The target is the RusA family crossover junction endodeoxyribonuclease from Pseudoflavonifractor phocaeensis.

Target sequence: MVEFTVPGIHGKDRPRMTRGGHVYTPKATEDFEAKVQWHFRRAVHGPIVPLEGPVSVTIKAYHPIPRSAPKYKQQAMLSGDLVPLTKPDADNVLKLVLDALNGLAYLDDKQVTRLRYQKRYALEPAVYVRVEEAVREA

Starting nanobody, numbered sequentially along the chain: QVQLVESGGGLVQPGGSLRLSCAASRSISDIFRVGWYRQAPGKERESVASHLSYGIPKYADSVKGRFTISRDNAKNTVYLQMNSLKPEDTAVYYCTTYDVERGERSWGQGTQVTVSS

The predicted pose of the binder on its target:
């Protein structure tokens, strides 16, 4: 089992078009992928040995509490009574994290047979990630 | 920031080989991620290969088995060995570094690779 928390939150952006009609991937996506890889490396003690069997992935996406929100809403956000209905979307964050960990936590993200994704508010944006062997439930 | 200068591009026949070099202005031994991107006419810039500071290379599916990334920390140089080149490999190739600890990203100016008969 490997778990870590990445400061910030970002999802896989859709390609953008330049003035010349060319499409590119934004720099922010590339930077956040590198942060995921860096924090993964720090969480692994010793050599990187990708998992080869079924994998379970847990992601908790911590969206920032708006500083402009009334205090009663901020308290509800901290308690979990309010959950984020804000970007980035879950599928975009998921895609970024799974792509970043290909060849590191596992050989290929097709190995992911169990996935849990939760959106939560927090004072500081972050992405919690846990990767482990998928075990058969009793 | 790191200044990056690519070299080794050119015109090559299909099936041929090229070796790209990227010289860095300072030590790259502790830079977390170095890599190569490419941009073909009419296409988006895409990652081709990256080399993480702990020695693991990563490749785009389209180049696996044909391209090899390496770094020589003593020479402050990143390499891309390109074998079995195809016309679809035609692009401008860019060297990049990302130092996560410092939050620093650097790009080279690019080098043209053209694969045609």
């Amino acid at each position: 089992m490997v778990e870590f928390t990445v400061p910030g939150i970002h999802g896989k952006d859709r390609p953008r078009m330049t003035r010349g009609g060319h499409v590119y991937t934004p720099k922010a996506t590339e930077d956040f992928e590198a942060k995921v890889q860096w924090h993964f490396r720090r969480a692994v003690h010793g050599p990187i040995v990708p998992l080869e069997g079924p994998v379970s992935v847990t992601i908790k996406a911590y969206h920032p509490i708006p500083r402009s929100a009334p205090k009663y809403k901020q308290q509800a956000m901290l308690s979990g009574d309010l959950v984020p209905l804000t970007k980035p979307d879950a599928d975009n964050v998921l895609k970024l994290v799974l792509d970043a960990l290909n060849g590191l936590a596992y050989l290929d993200d097709k190995q992911v047979t169990r996935l849990r994704y939760q959106k939560r508010y927090a004072l500081e944006p972050a992405v919690y990630v846990r990767v482990e062997e998928a075990v058969r439930e009793a | 920031q790191v200044q990056l200068v690519e070299s080794g591009g050119g015109l090559v026949q299909p099936g041929g080989s090229l070796r790209l070099s990227c010289a860095a202005s300072r030590s790259i031994s502790d830079i977390f991620r170095v890599g190569w991107y490419r941009q073909a006419p009419g296409k988006e810039r895409e990652s081709v290969a990256s080399h993480l500071s702990y020695g693991i290379p990563k490749y785009a599916d389209s180049v696996k088995g044909r391209f090899t990334i390496s770094r020589d920390n003593a020479k402050n140089t990143v390499y891309l060995q390109m074998n079995s080149l195809k016309p679809e490999d035609t692009a401008v190739y860019y060297c990049t570094t990302y130092d996560v600890e410092r939050g620093e990203r650097s790009w080279g100016q690019g080098t043209q690779v053209t694969v045609s008969s």

All structures and binding outcomes are predictions from modeled complexes, not measurements.

The first variant makes the replacement Asp30Glu in the binder's CDR1, which in this model appears to leave it worse at binding. Asp30 has no steady contact with the target, and the variant cannot be placed reliably, so the contacts do not explain the decline. The starting design is kept.

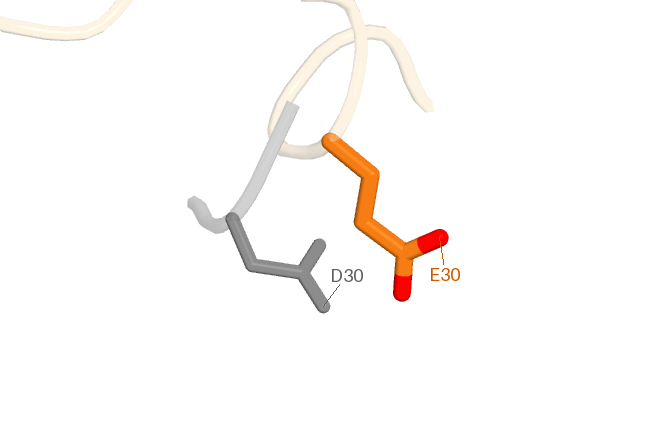
Asp30Glu, with the old side chain gray and the new one orange; target residues, blue in close-ups, are too distant to be drawn here. Only one of the repeated predictions is pictured each time, with dashes for its possible hydrogen bonds; a bond that most other predictions lack is treated as absent in the text.

Under Ile56Ser, Val100Ile and Gly103Asp, predicted binding is severely impaired. Ile56 in CDR2 rests against target Ile48 and Leu104, Val100 in CDR3 meets target Ala34, Lys35 and Trp38, and Gly103 has no lasting partner. Two hydrophobic contacts may be disturbed, but without a dependable pose no single replacement can be blamed. None is retained.

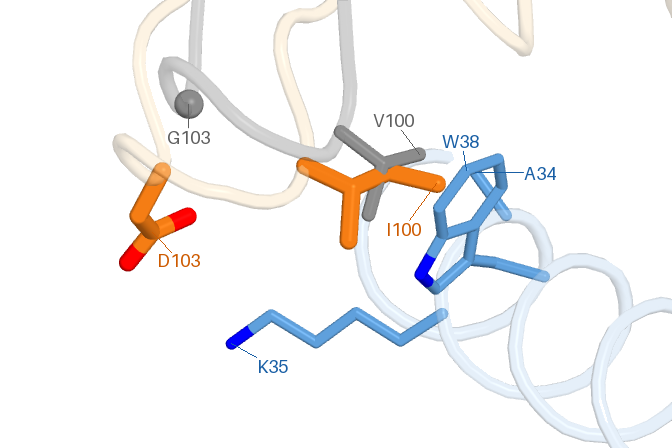
Val100Ile and Gly103Asp, with target Ala34, Lys35 and Trp38.

The variant with Phe32His, Leu52Val and Tyr54Pro is expected to associate far less readily than the starting design, which stands. Phe32 in CDR1 contacts target Gln37 and Trp38, while Leu52 and Tyr54 in CDR2 together cover target Arg41, Ile48 and Leu104. No clear pose emerges. Smaller side chains may cover this surface poorly, and proline may distort the loop.

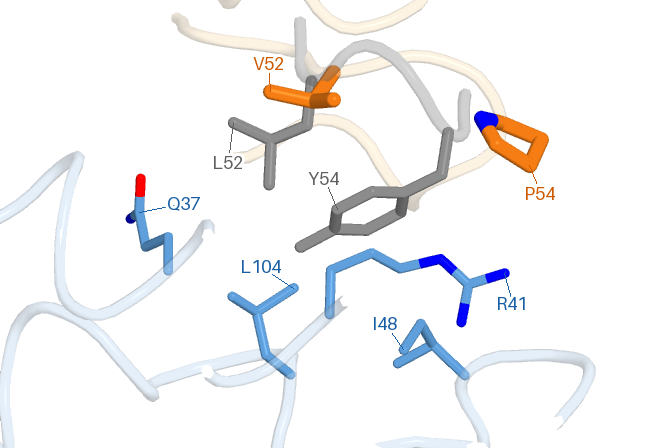
Tyr54Pro and Leu52Val laid onto the earlier pose, with target Gln37, Arg41, Ile48 and Leu104.

When Leu52Phe, Tyr54Leu and Tyr98Phe are set against the starting design, computed binding is far superior, making this the best design so far. The pose shifts. Position 52 leaves target Leu104 and lays its new ring against Ala34, Gln37 and Trp38 of the target helix. Leu54 meets target Gln37, Trp38, Arg41 and Leu104, and Phe98 in CDR3 meets target Asp31 and Lys35. Binder Asp30 and Ile31 take over from Phe32 at target Trp38. Better burial of that tryptophan may explain the gain, which belongs to the three replacements jointly.

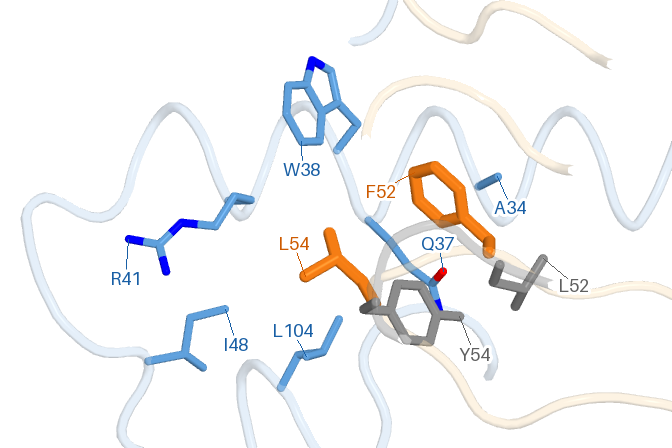
Tyr54Leu and Leu52Phe, the old binder laid onto the new pose, with target Ala34, Gln37, Trp38, Arg41, Ile48 and Leu104.

The variant with Asp30Ser, Ile31Phe and Lys58Thr is predicted to bind much less tightly and is discarded. It alters both CDR1 residues touching target Trp38 and removes the CDR2 lysine that forms a salt bridge with target Glu33. Either disturbance could matter, but the new geometry is uncertain.

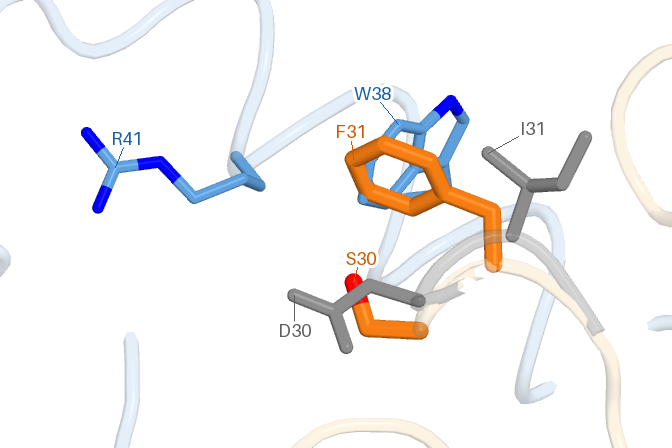
Ile31Phe and Asp30Ser laid onto the earlier pose, with target Trp38 and Arg41.

As for Asp30Glu in this new background, the binder is modeled to bind about as well as before. Both acidic side chains lie against target Trp38, so the extra methylene seems to add little. Asp30 stays.

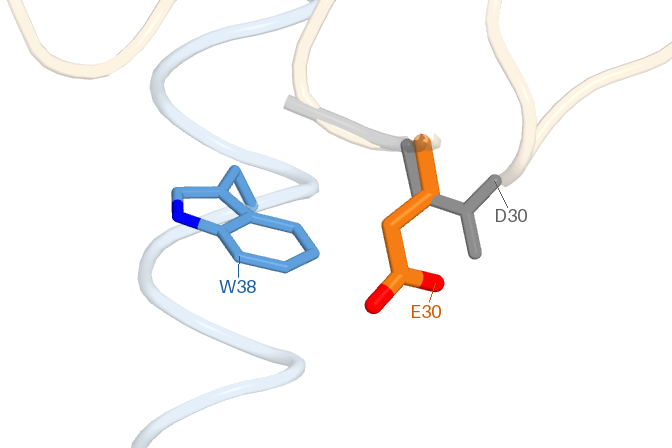
Asp30Glu beside target Trp38.

In this model, Gly103Asp appears to leave the binder better at binding. Where the CDR3 glycine has no steady contact, aspartate sits against target Lys35 and forms a salt bridge with it. This new charge pair is the likely cause, and the replacement is carried forward.

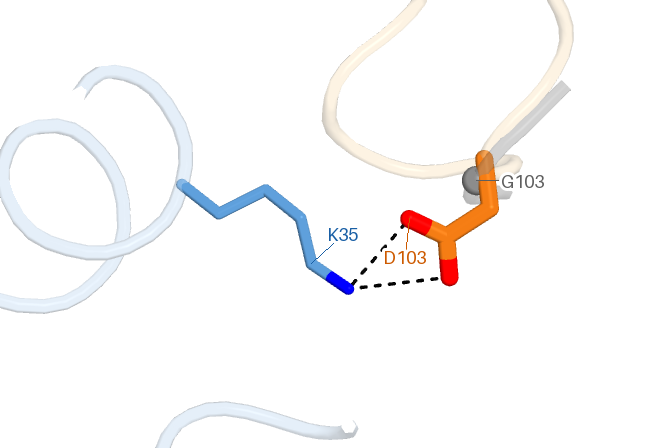
Gly103Asp beside target Lys35.

Under Ser50Met, Phe98Trp and Asp103Tyr, predicted binding is greatly impaired, and the variant is dropped. It gives up the hydroxyl with which Ser50 in CDR2 bonds to target Glu30, along with the charge paired with target Lys35. Tryptophan may also crowd target Asp31 and Lys35, though no reliable pose confirms this.

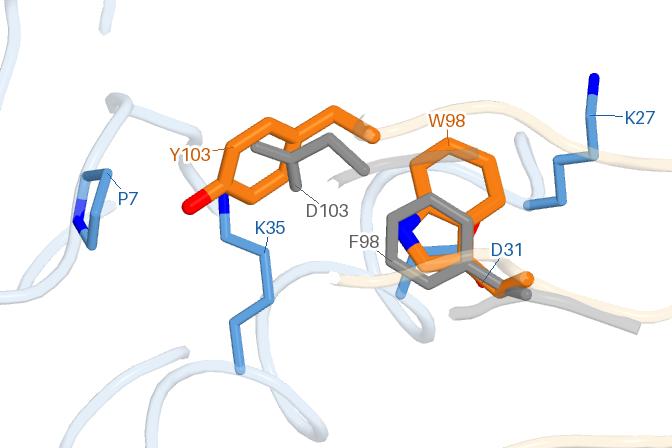
Phe98Trp and Asp103Tyr laid onto the earlier pose, with target Pro7, Lys27, Asp31 and Lys35.

The variant with Gly55Thr, Phe98Leu and Arg105Lys is expected to associate far less readily and is not kept. Gly55 in CDR2 only grazes target Gln37, while Arg105 in CDR3 pairs with target Asp31 near the positive target Lys27. The variant's placement is uncertain. Added bulk at 55, the lost ring at 98 and altered charge geometry at 105 are all possible causes.

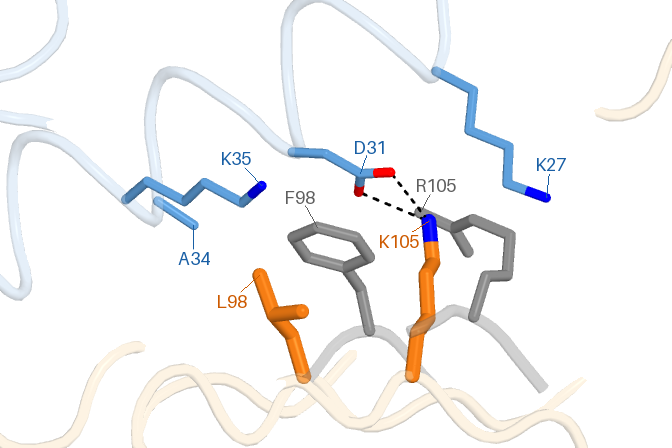
Arg105Lys and Phe98Leu, with target Lys27, Asp31, Ala34 and Lys35.

Set against the best design so far, Phe52Trp, Leu54His and Glu101Ser give far inferior computed binding and are rejected. No dependable pose is found. Larger or more polar CDR2 side chains may fit poorly around target Gln37 and Trp38. CDR3 also loses Glu101, which hydrogen-bonds to target Trp38 and forms a salt bridge with target Arg42.

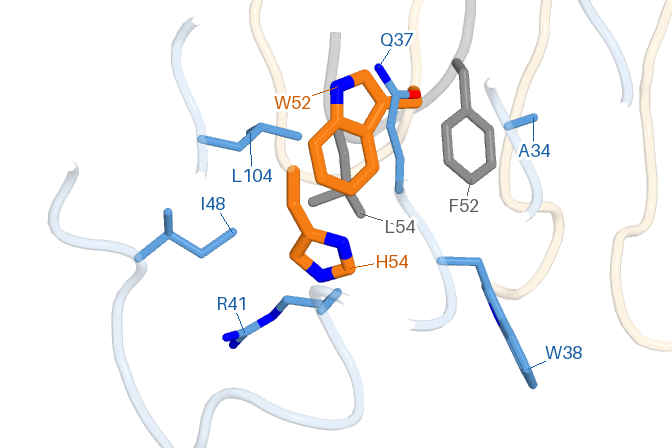
Phe52Trp and Leu54His, with target Ala34, Gln37, Trp38, Arg41, Ile48 and Leu104.

The variant with Asp30Glu, Phe32Tyr and Arg105Ser is predicted to bind more tightly, and all three are carried forward. Binder Glu30 still touches target Trp38, and position 32 remains without a steady partner. Ser105 gives up the salt bridge to target Asp31 but hydrogen-bonds to target Lys27, plausibly easing repulsion, although binder Arg33 now approaches that lysine. Binder Tyr37 and Ser47 replace Ser50 in bonding to target Glu30. The individual contributions cannot be separated.

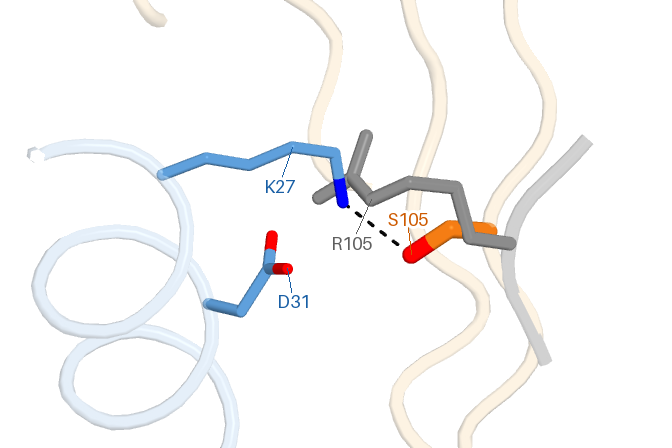
Arg105Ser, with target Lys27 and Asp31.

As for Glu30Ser, Phe52Lys and Leu54Phe, the binder is modeled to bind far worse, so none is adopted. Lys52 hydrogen-bonds to target Gln37, and Phe54 reaches target Ile48, but binder positions 30, 31, 52 and 54 all lose contact with target Trp38. The salt bridge to target Glu33 also disappears. Uncovering the tryptophan probably costs more than the new contacts return.

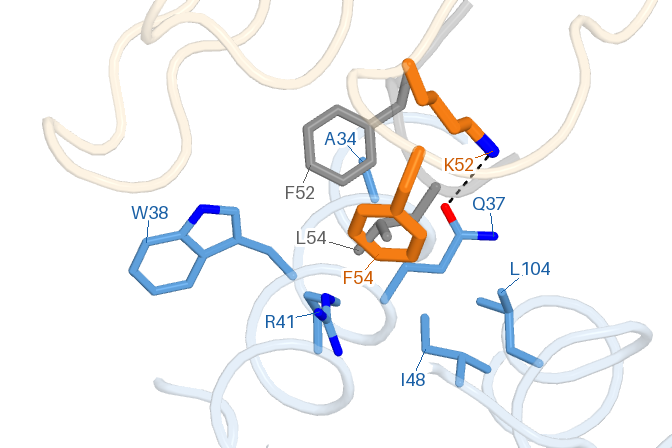
Leu54Phe and Phe52Lys, with target Ala34, Gln37, Trp38, Arg41, Ile48 and Leu104.

In this model, Leu54Tyr, Ile56Arg and Phe98Tyr appear to leave binding no better or worse, and the best design so far stands. Tyr54 keeps contact with target Trp38 and Arg41, Tyr98 keeps target Asp31, and position 56 has no steady contact either way. That both original tyrosines are tolerated suggests Phe52 supplies much of the earlier large gain.

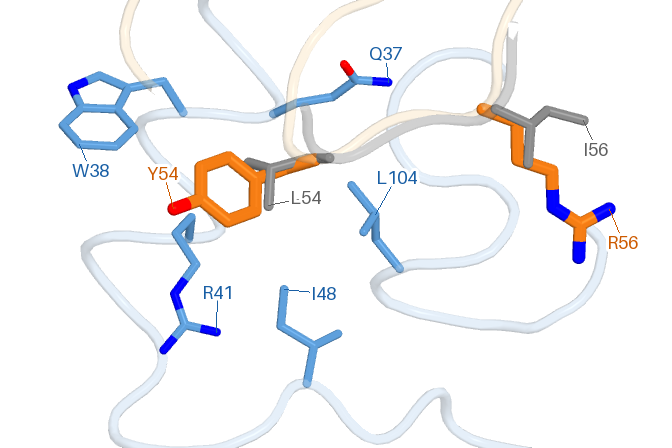
Leu54Tyr and Ile56Arg, with target Gln37, Trp38, Arg41, Ile48 and Leu104.

Under Ser105Thr, predicted binding is preserved. Threonine keeps the hydrogen bond to target Lys27 and adds some packing there, while other contacts come and go. Either small hydroxyl side chain seems adequate, and serine stays.

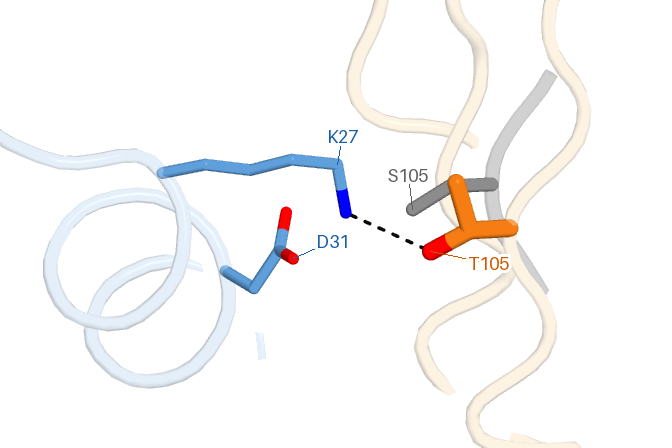
Ser105Thr, with target Lys27 and Asp31.

The Thr97Val variant is expected to associate about as readily as the best design so far. This CDR3 threonine only brushes target Lys27, and the similarly shaped valine makes no steady contact, so little seems to be at stake. Thr97 remains.

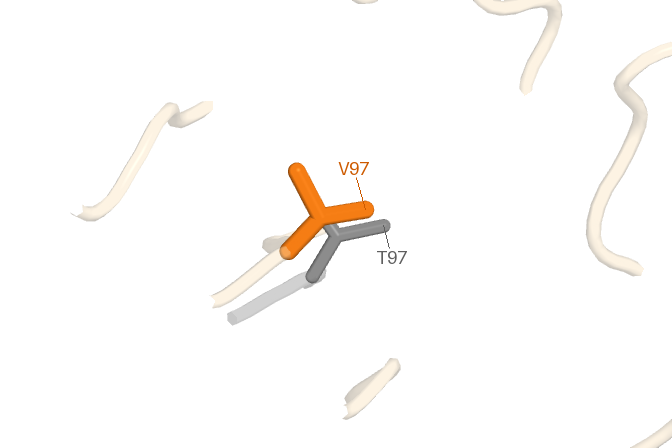
Thr97Val, with no target residue near enough to be drawn.

When Phe52Leu is set against the best design so far, its computed binding is inferior. Leucine still meets target Ala34 and Gln37, but neither it nor binder Leu54 now reaches target Trp38. This single reversal isolates the value of Phe52, whose broad ring probably helps seat CDR2 against the tryptophan. Phenylalanine is kept.

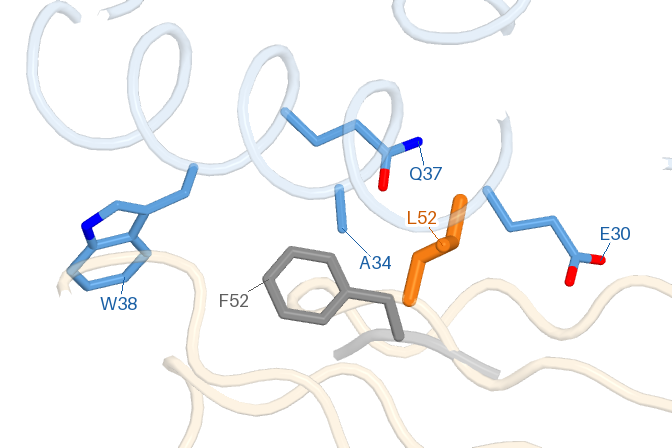
Phe52Leu, with target Glu30, Ala34, Gln37 and Trp38.

The variant with Arg33Gly, Leu54Tyr and Ser105Thr is predicted to bind far less tightly and is set aside. It has no trustworthy pose. Since Tyr54 and Thr105 are tolerated in earlier variants, suspicion falls on the loss of Arg33 in CDR1, which forms salt bridges with target Glu30 and Asp31.

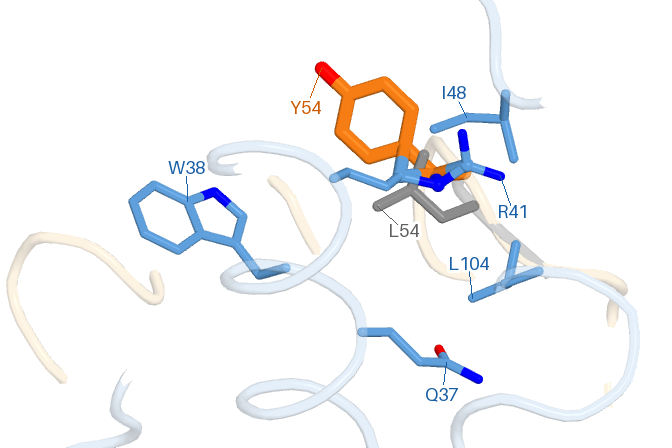
Leu54Tyr, with target Gln37, Trp38, Arg41, Ile48 and Leu104.

As for Gly55Phe, the binder is modeled to bind worse, and glycine stays. The new ring contacts target Gln37 and Leu104, and target Arg41 gains polar partners, but binder Leu54 loses target Gln37 and Trp38. The added bulk apparently displaces more useful packing.

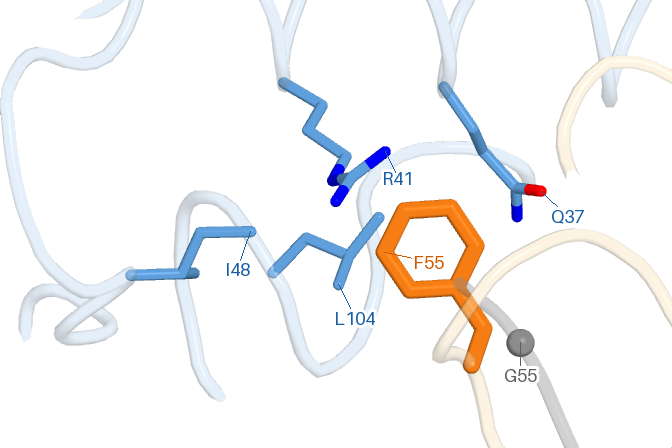
Gly55Phe, with target Gln37, Arg41, Ile48 and Leu104.

The best design overall carries Asp30Glu, Phe32Tyr, Leu52Phe, Tyr54Leu, Tyr98Phe, Gly103Asp and Arg105Ser. It is predicted to bind far better than the starting nanobody, through a confidently modeled interface.

Final sequence: QVQLVESGGGLVQPGGSLRLSCAASRSISEIYRVGWYRQAPGKERESVASHFSLGIPKYADSVKGRFTISRDNAKNTVYLQMNSLKPEDTAVYYCTTFDVERDESSWGQGTQVTVSS

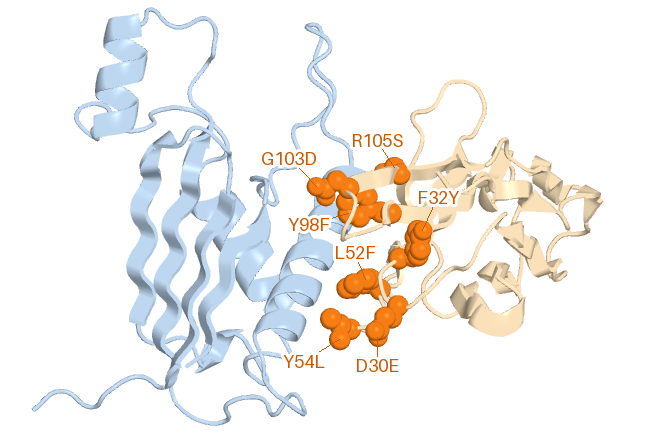
The whole final complex, with the target pale blue, the binder pale orange and side chains that differ from the start as orange spheres.

The predictions favor a binder that surrounds target Trp38 with nonpolar surface. Phenylalanine at binder position 52 has the clearest support, accompanied by Ile31, Val100 and leucine or tyrosine at 54. Farther along the helix, phenylalanine or tyrosine at 98 covers target Asp31.

They also favor matching the helix's charges: binder Arg33 with target Glu30 and Asp31, binder Lys58 with target Glu33, binder Glu101 with target Arg42, and binder Asp103 with target Lys35. Only the last pairing is tested in isolation. Near target Lys27, serine or threonine suits position 105, while the framework hydroxyls of Tyr37 and Ser47 bond to target Glu30.

The predictions disfavor a smaller side chain such as leucine at 52, bulk at 55, and combinations that strip away these charge pairs. New contacts do not appear to compensate when they draw the binder off target Trp38.